# Mutating a nanobody against a DUF3775 protein

Our target is a DUF3775 domain-containing protein from Gammaproteobacteria.

Target sequence: MDRAESLRQIISFGQYREEAFDSLFNNPTDPESESVIASVEMLHAVLQKFIQGTISTDDLEEWAMFVEFRDDIDHSSIEDYIYALSNPDLMGGVDKDKIIQMAKLLEHM

Starting nanobody: QVQLQESGGGLVQPGGSLRLSCAASGFTFSYFSMSWVRQAPGEGREWVSYITAKGTTKYYADSVKGRFTIARDNVKNTLYLLMDSLKSDDTAVYYCARSRKPGGYPLDFSNIDVWGQGTQVTVSS

The predicted pose of the binder on its target:
Amino acid sequence: MDRAESLRQIISFGQYREEAFDSLFNNPTDPESESVIASVEMLHAVLQKFIQGTISTDDLEEWAMFVEFRDDIDHSSIEDYIYALSNPDLMGGVDKDKIIQMAKLLEHM
Amino acid sequence: QVQLQESGGGLVQPGGSLRLSCAASGFTFSYFSMSWVRQAPGEGREWVSYITAKGTTKYYADSVKGRFTIARDNVKNTLYLLMDSLKSDDTAVYYCARSRKPGGYPLDFSNIDVWGQGTQVTVSS
């Protein structure tokens, strides 16, 4: 699995997410790699997975940390949301009602 | 002071088991991905295992898959390595290591900013 596909599997909670982590672990980052985009649509889909109970609070927080700190993921279009999810104490914690509200805000962008 | 302190190493026969512990202090443990790295006598460092900040994802080197289990307790601020079916090739100093970034790049030691002192594991008949 190449780097870009591995990143897409990880940030979308794709079917091959575990294989993607294994692939990244065995393939060191190339500084000249093109960035993968973390889009508004992708964030909305991830929030829906949380709302549906498919992923946990821990999954969502780790996802946001992963997106925020990887140099090869461009999260500029969703920066404020990533910051909030990576720092849940600033939100007063992550709960379903807050994530439903966040998803609604994204639908009206 | 940021500190990592390993324990649980020792001498064990082939096929035996050990549990390594790493006590973390001086930082918010649950924010950081953690690793076990080992160094055999006269060899370079080998990345053994990696666990994400909340423990949702774990990685193992091919040489230890199915035999070693990484775990963390974010209440007790402790990282573990459960080692089963030990072989002579597992003889090494085992280090607890903290990634500089949550979700940091795999297998890049420049992303490790805190190391423990190490604990010796010796597998000998």

Every structure and every effect on binding that we discuss is a computed prediction, not a measurement.

## K101R and L107P

We begin with two CDR3 mutations, K101R and L107P, and get about an equally good predicted binder. Arginine at 101 rests against the target's Phe69, just as lysine does. Proline at 107 reaches target Phe25, where leucine has no steady contact, and binder Tyr105 picks up target Phe66. The extra contacts bring no clear benefit, so the starting design remains the current lead.

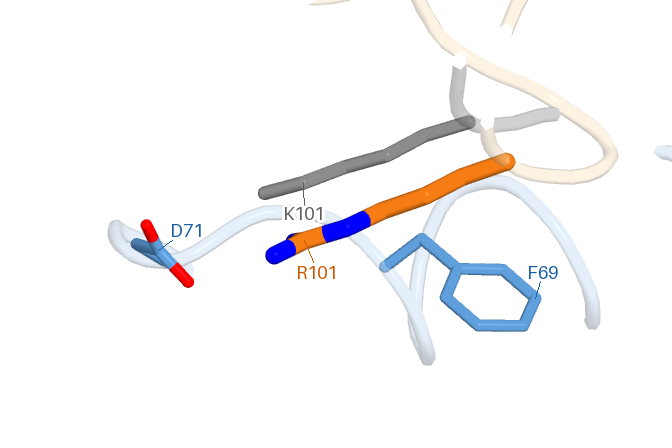
K101R beside target Phe69 and Asp71, with the old side chain in gray, the new one in orange and target residues in blue. Here and below, any dashes link polar atoms that lie close in one sampled model; the description keeps to bonds found in a majority of the models.

## P106E

Next comes P106E, also in CDR3, and it makes a far better predicted binder. The proline lies against target Phe25. The glutamate instead forms salt bridges with target Arg3 and Arg70 and leans on Leu24. Binder Tyr105 gains target Phe21 and Phe66, while binder Lys101 leaves target Phe69. Pairing one carboxylate with two arginines probably outweighs the repulsion from the target's nearby Asp72. This variant becomes the current lead.

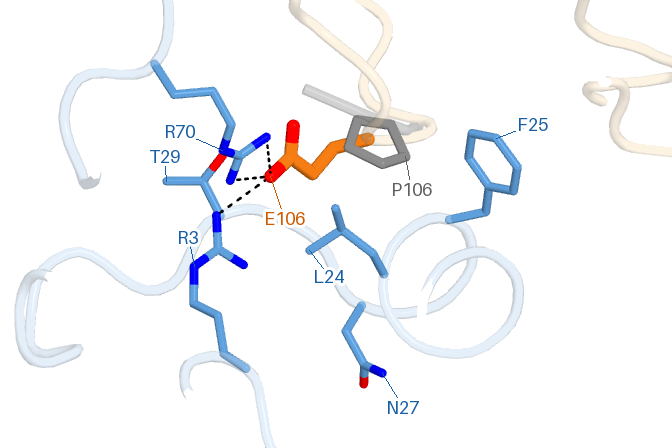
P106E among target Arg3, Leu24, Phe25 and Arg70.

## L107G

One residue along, L107G gives a poorer predicted binder. In the current lead, Leu107 now sits against target Phe25, and glycine has no side chain to do that. Binder Trp47 and Tyr59 gain some packing, but Tyr105 loses target Phe21 and Phe66, and Glu106 loses target Arg3. A more flexible loop may hold these residues in place less well. We keep leucine.

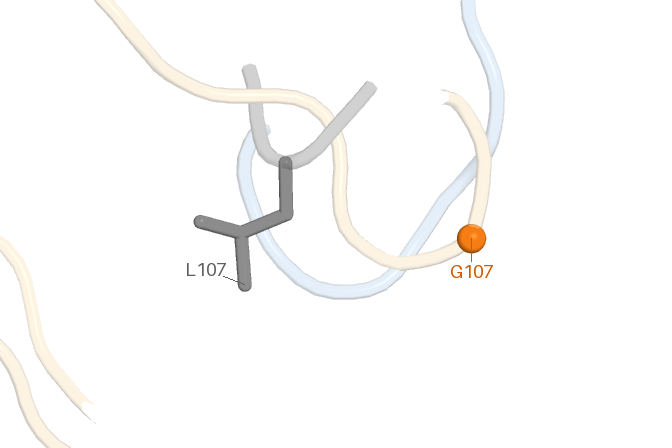
L107G, with the old binder laid onto the new pose.

## Y31N and L107W

Combining Y31N in CDR1 with L107W in CDR3 yields a poorer predicted binder. Position 31 only grazes target Met65 before and after. The tryptophan stays on target Phe25, adds packing on Asn26 and hydrogen-bonds to both, yet binder Glu106 loses its bridge to target Arg3. That loss may outweigh the gains, though we cannot separate the two mutations here. Neither is kept.

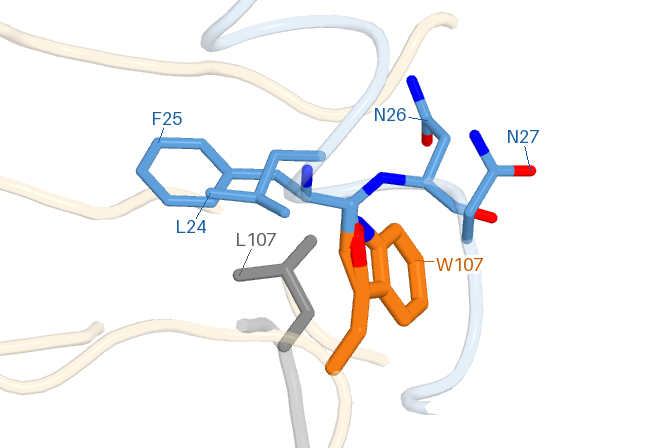
L107W near target Leu24, Phe25, Asn26 and Asn27.

## P102Y

With P102Y in CDR3, the nanobody is a poorer predicted binder. Tyrosine meets target Phe69 as proline does, so the larger ring finds no new partner. Meanwhile, the salt bridges from binder Lys101 to target Asp71 and from binder Glu106 to target Arg3 disappear. Proline's rigid backbone plausibly helps aim those charges, and it stays.

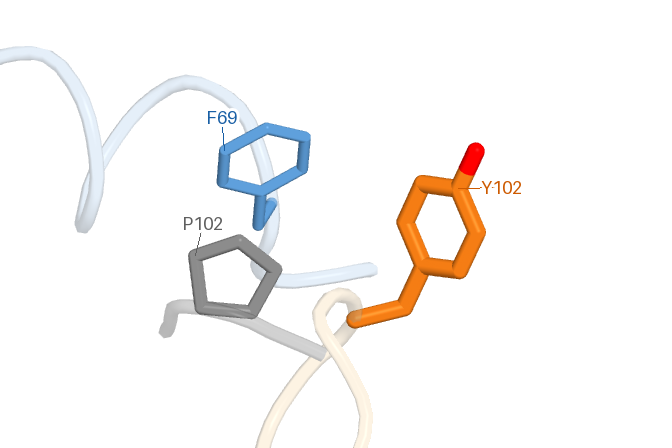
P102Y beside target Phe69, with the old binder laid onto the new pose.

## T57N and Y59D

Now we turn to CDR2, where T57N and Y59D together produce a far poorer predicted binder. In the current lead, Thr57 touches target Phe21, while Tyr59 lies on target Phe25 and hydrogen-bonds to Asn26. The variant cannot be placed reliably on the target, so we have no new contacts to read. An amide and a carboxylate are probably poor partners for this aromatic patch. We drop both.

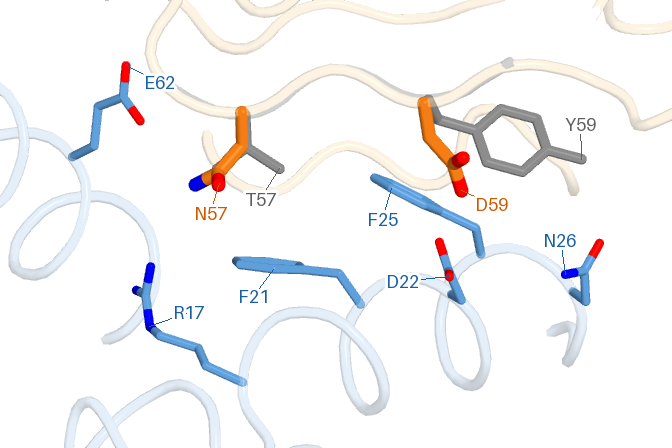
T57N and Y59D laid onto the earlier design's pose, near target Phe21, Asp22, Phe25 and Asn26.

## T56G and L107P

The variant carrying T56G in CDR2 and L107P in CDR3 is a much poorer predicted binder. Binder Thr56 nestles against target Asp58, Asp59 and Glu62, hydrogen-bonding to Glu62 through both backbone and side chain. Glycine keeps only the backbone bond. Proline at 107 still covers target Phe25, although binder Tyr105 loses target Phe21. Since L107P is tolerated in our first variant, we might suspect T56G, but this pair does not isolate it. The current lead stands.

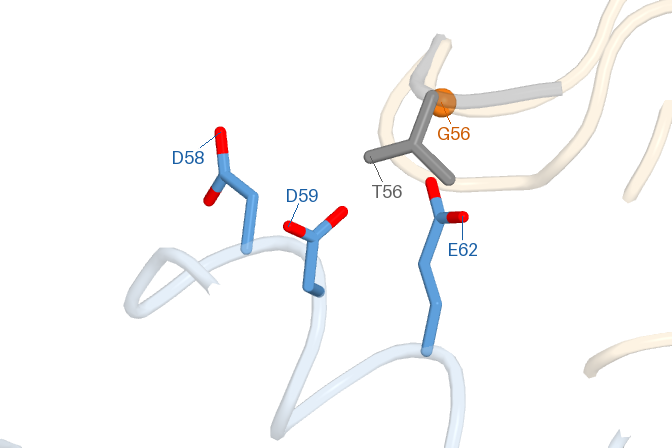
T56G beside target Asp58, Asp59 and Glu62.

## Y50F and T57V

Two CDR2 mutations, Y50F and T57V, give us a better predicted binder. Each removes a hydroxyl while roughly preserving shape. Phenylalanine at 50 keeps the contact with target Phe25, and valine at 57 reaches both Phe21 and Phe25, where threonine reaches only Phe21. The backbone of binder Gly103 also gains a hydrogen bond to target Arg70. A greasier surface likely suits the target's rings, though neither mutation can take the credit alone. Both join P106E in the current lead.

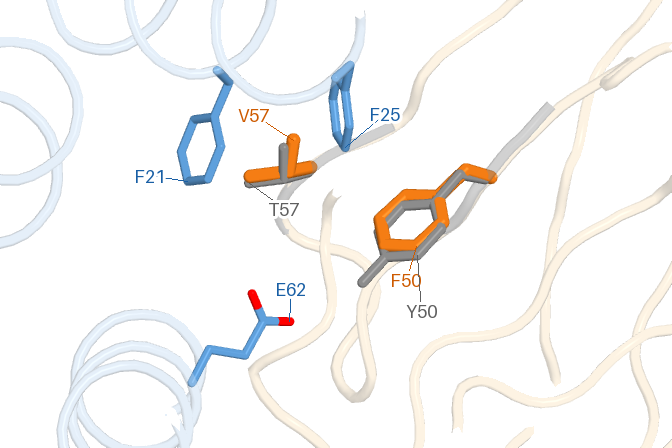
T57V and Y50F with target Phe21, Phe25 and Glu62.

## T56R and E106I

Putting T56R in CDR2 and E106I in CDR3 leaves a far poorer predicted binder, with no dependable model of the complex. We can still see what is removed: the threonine hydroxyl that bonds to target Glu62, and the carboxylate that pairs with target Arg3 and Arg70. Arginine might look attractive beside the target's acidic Asp58, Asp59 and Glu62, but it may be too long for threonine's place. Either mutation could be responsible, and we keep neither.

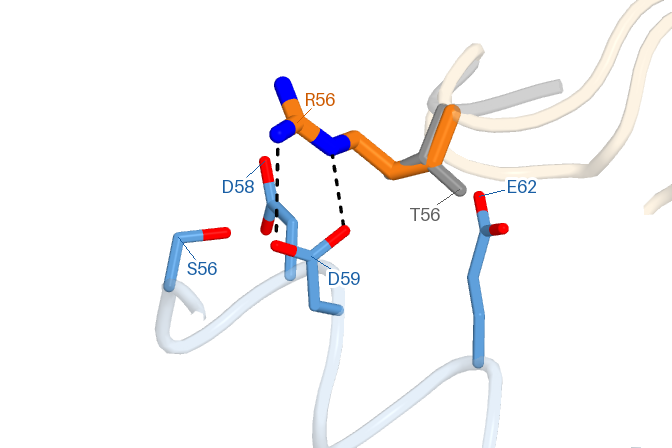
T56R near target Ser56, Asp58, Asp59 and Glu62.

## A53K

A53K, in CDR2, results in a much poorer predicted binder. The alanine only brushes target Glu62 and Met65, and with lysine no trustworthy pose emerges. Perhaps there is too little room for a long side chain, however favorable its charge looks. A light contact need not mean that a position is free to change. Alanine stays.

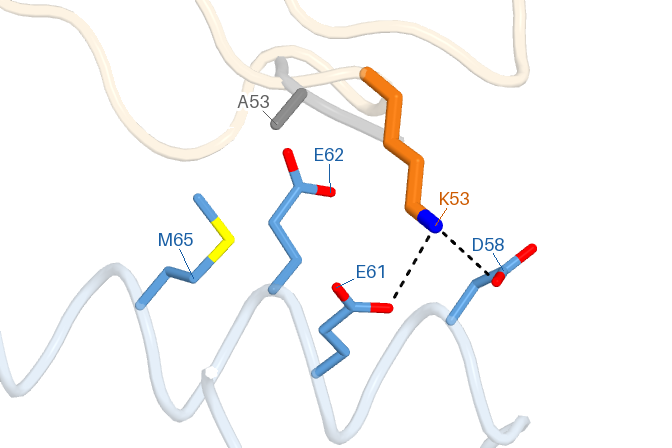
A53K near target Asp58, Glu61, Glu62 and Met65.

## Y59L

At the end of CDR2, Y59L makes a poorer predicted binder. Leucine touches both target Phe21 and Phe25, where tyrosine touches Phe25. However, binder Val57 comes off Phe25, Gly103 loses its bond to target Arg70, and Glu106 loses target Arg3. A new bridge from binder Lys65 to target Asp22 does not compensate. Hydrophobicity alone seems insufficient here, and we retain the flat ring of tyrosine.

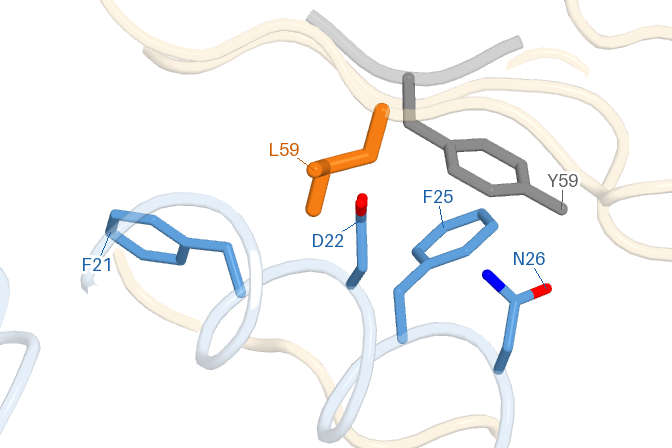
Y59L with target Phe21, Asp22, Phe25 and Asn26.

## Y31F and T56D

When Y31F in CDR1 accompanies T56D in CDR2, we get a far poorer predicted binder, and its placement is uncertain. In the current lead, Tyr31 rests on target Met65, and Thr56 sits among target Asp58, Asp59 and Glu62. Aspartate would bring another negative charge into that cluster. Repulsion is a reasonable guess, although losing the hydroxyl at 31 could contribute. Both mutations are set aside.

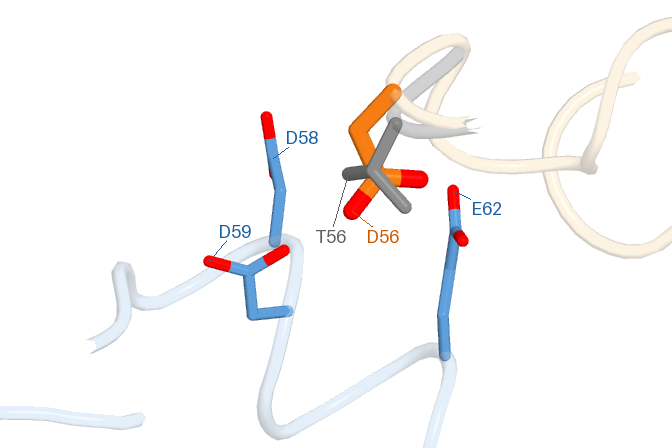
T56D laid onto the earlier design's pose, beside target Asp58, Asp59 and Glu62.

## R100K

Back in CDR3, R100K produces a better predicted binder. The positive charge is preserved, and neither arginine nor lysine makes a lasting contact with the target. The visible gain is over in CDR2, where binder Lys54 now lies against target Met65. The effect may be indirect, and the contacts do not really explain it. We carry R100K into the current lead.

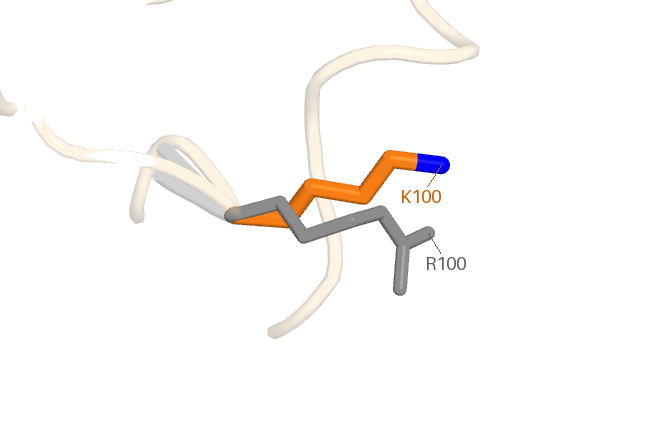
R100K, with no target residue close enough to be drawn.

## N111S

Further along CDR3, N111S turns out a poorer predicted binder. Neither asparagine nor serine steadily touches the target, but binder Glu106 loses its packing on target Leu24. Asparagine may support the loop's shape from within, although these contacts cannot establish that. We stay with asparagine.

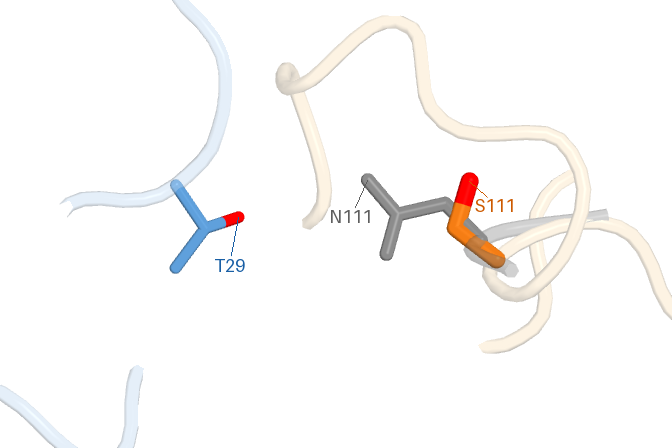
N111S with target Thr29.

## E106I

On its own, E106I in CDR3 gives a far poorer predicted binder. Glutamate bridges target Arg3 and Arg70 and fits against Leu24 and Pro28, whereas isoleucine merely skims Arg70. Binder Gly103 also loses its bond to Arg70, and binder Lys54 leaves target Met65. Both proline and isoleucine do much worse here than glutamate, which suggests that the charge is what matters. Glutamate remains.

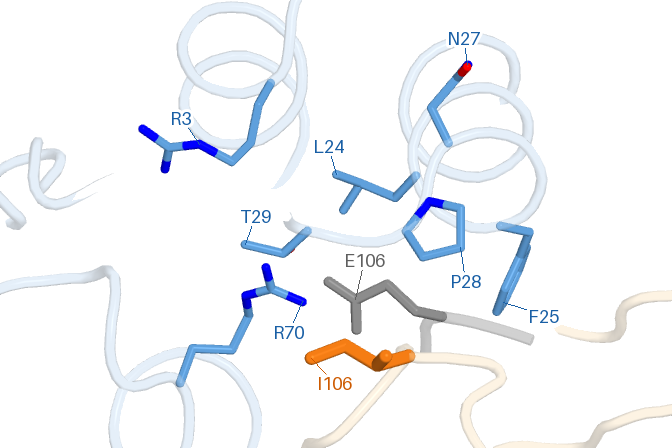
E106I among target Arg3, Leu24, Pro28 and Arg70.

## K101R and N111S

Pairing K101R with N111S, both in CDR3, makes a much poorer predicted binder. Arginine keeps lysine's salt bridge to target Asp71 and adds a hydrogen bond to the backbone of Phe69, while position 111 still has no steady partner. Elsewhere, binder Lys54, Gly103 and Glu106 lose target Met65, Arg70 and Leu24, respectively. The drop is larger than with N111S alone, so arginine appears to add a cost in this setting. The current lead is unchanged.

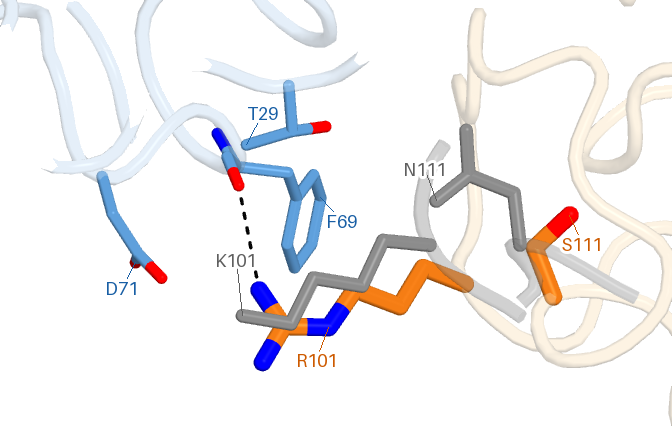
K101R and N111S with target Thr29, Phe69 and Asp71.

## L107W

Taken alone, L107W in CDR3 yields a far poorer predicted binder. In the current lead, Leu107 both presses on target Phe25 and shares a backbone-to-backbone hydrogen bond with it. Tryptophan keeps only the packing. Binder Tyr59 gains target Asp22, but binder Lys54, Val57 and Gly103 lose target Met65, Phe25 and Arg70, respectively. The bulky ring probably shifts the wider fit, which would also agree with the earlier tryptophan variant. Leucine stays.

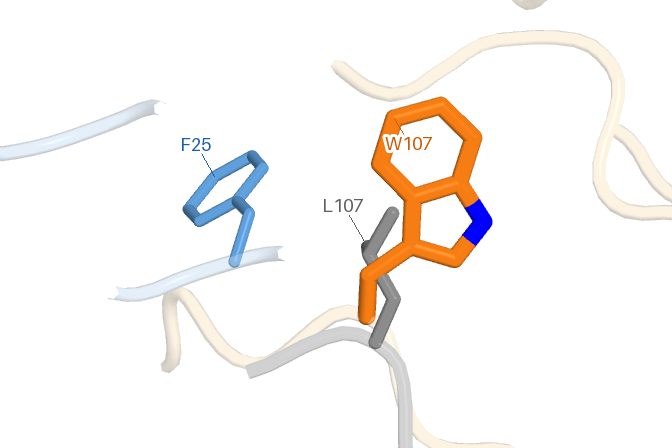
L107W beside target Phe25.

## G103Q

G103Q adds a side chain within CDR3, and the result is a much poorer predicted binder. Glycine's backbone hydrogen bond to target Arg70 is gone, and glutamine makes only glancing contact with Phe69. Binder Lys54 also loses target Met65, and binder Glu106 loses target Leu24. Glycine may allow a close approach or a backbone turn that glutamine cannot manage. We keep glycine.

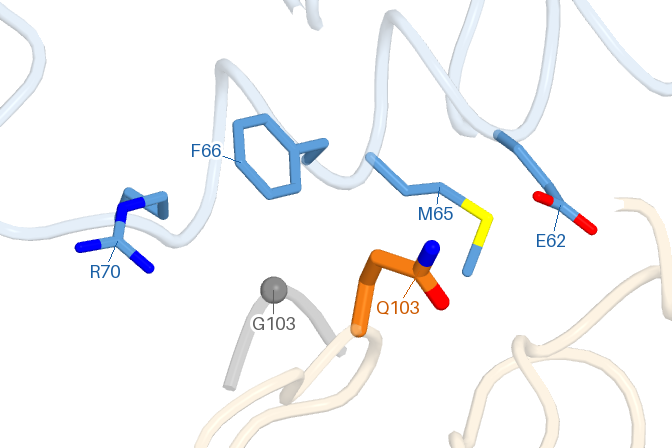
G103Q near target Glu62, Met65, Phe66 and Arg70.

## The design and what this target wants

The best design overall carries Y50F, T57V, R100K and P106E. It is a far better predicted binder than the starting nanobody, and its interface is modelled with confidence.

Final sequence: QVQLQESGGGLVQPGGSLRLSCAASGFTFSYFSMSWVRQAPGEGREWVSFITAKGTVKYYADSVKGRFTIARDNVKNTLYLLMDSLKSDDTAVYYCARSKKPGGYELDFSNIDVWGQGTQVTVSS

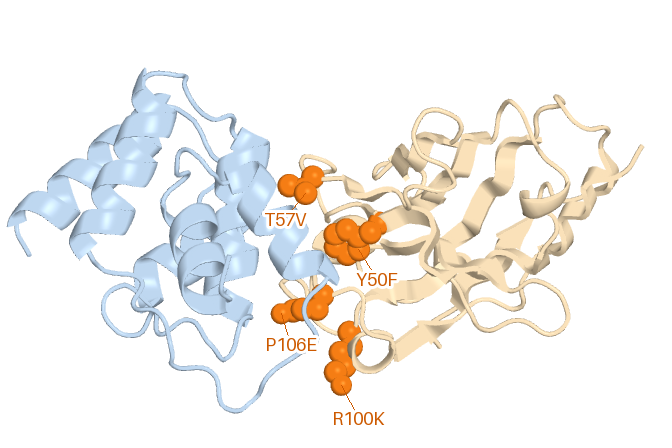
The whole final complex, with the target in pale blue, the binder in pale orange and the side chains that differ from the start as orange spheres.

So what do the predictions favor? The clearest preference is for a negative charge at binder position 106, where glutamate pairs with target Arg3 and Arg70. Around it, the binder's CDR3 sets Lys101 against target Asp71, Pro102 against target Phe69, and the Gly103 backbone against target Arg70.

Over the target's Phe21 and Phe25, they favor a well-fitted, largely nonpolar surface, supplied by binder Phe50, Val57, Tyr59, Tyr105 and Leu107. At the acidic helix around target Glu62, they favor hydrogen-bond donors: the small, neutral side chains of binder Thr52 and Thr56, and the backbone from 54 to 56. Binder Lys54 adds a salt bridge to target Glu61.

The predictions argue against lysine at binder position 53, leucine at 59, tyrosine at 102, glutamine at 103, and either glycine or tryptophan at 107. Every variant that replaces Thr56 also fares badly, though always alongside a second mutation. Lysine at 100 and asparagine at 111 are preferred without any steady target contact, so we should judge each mutation by what happens across the whole interface.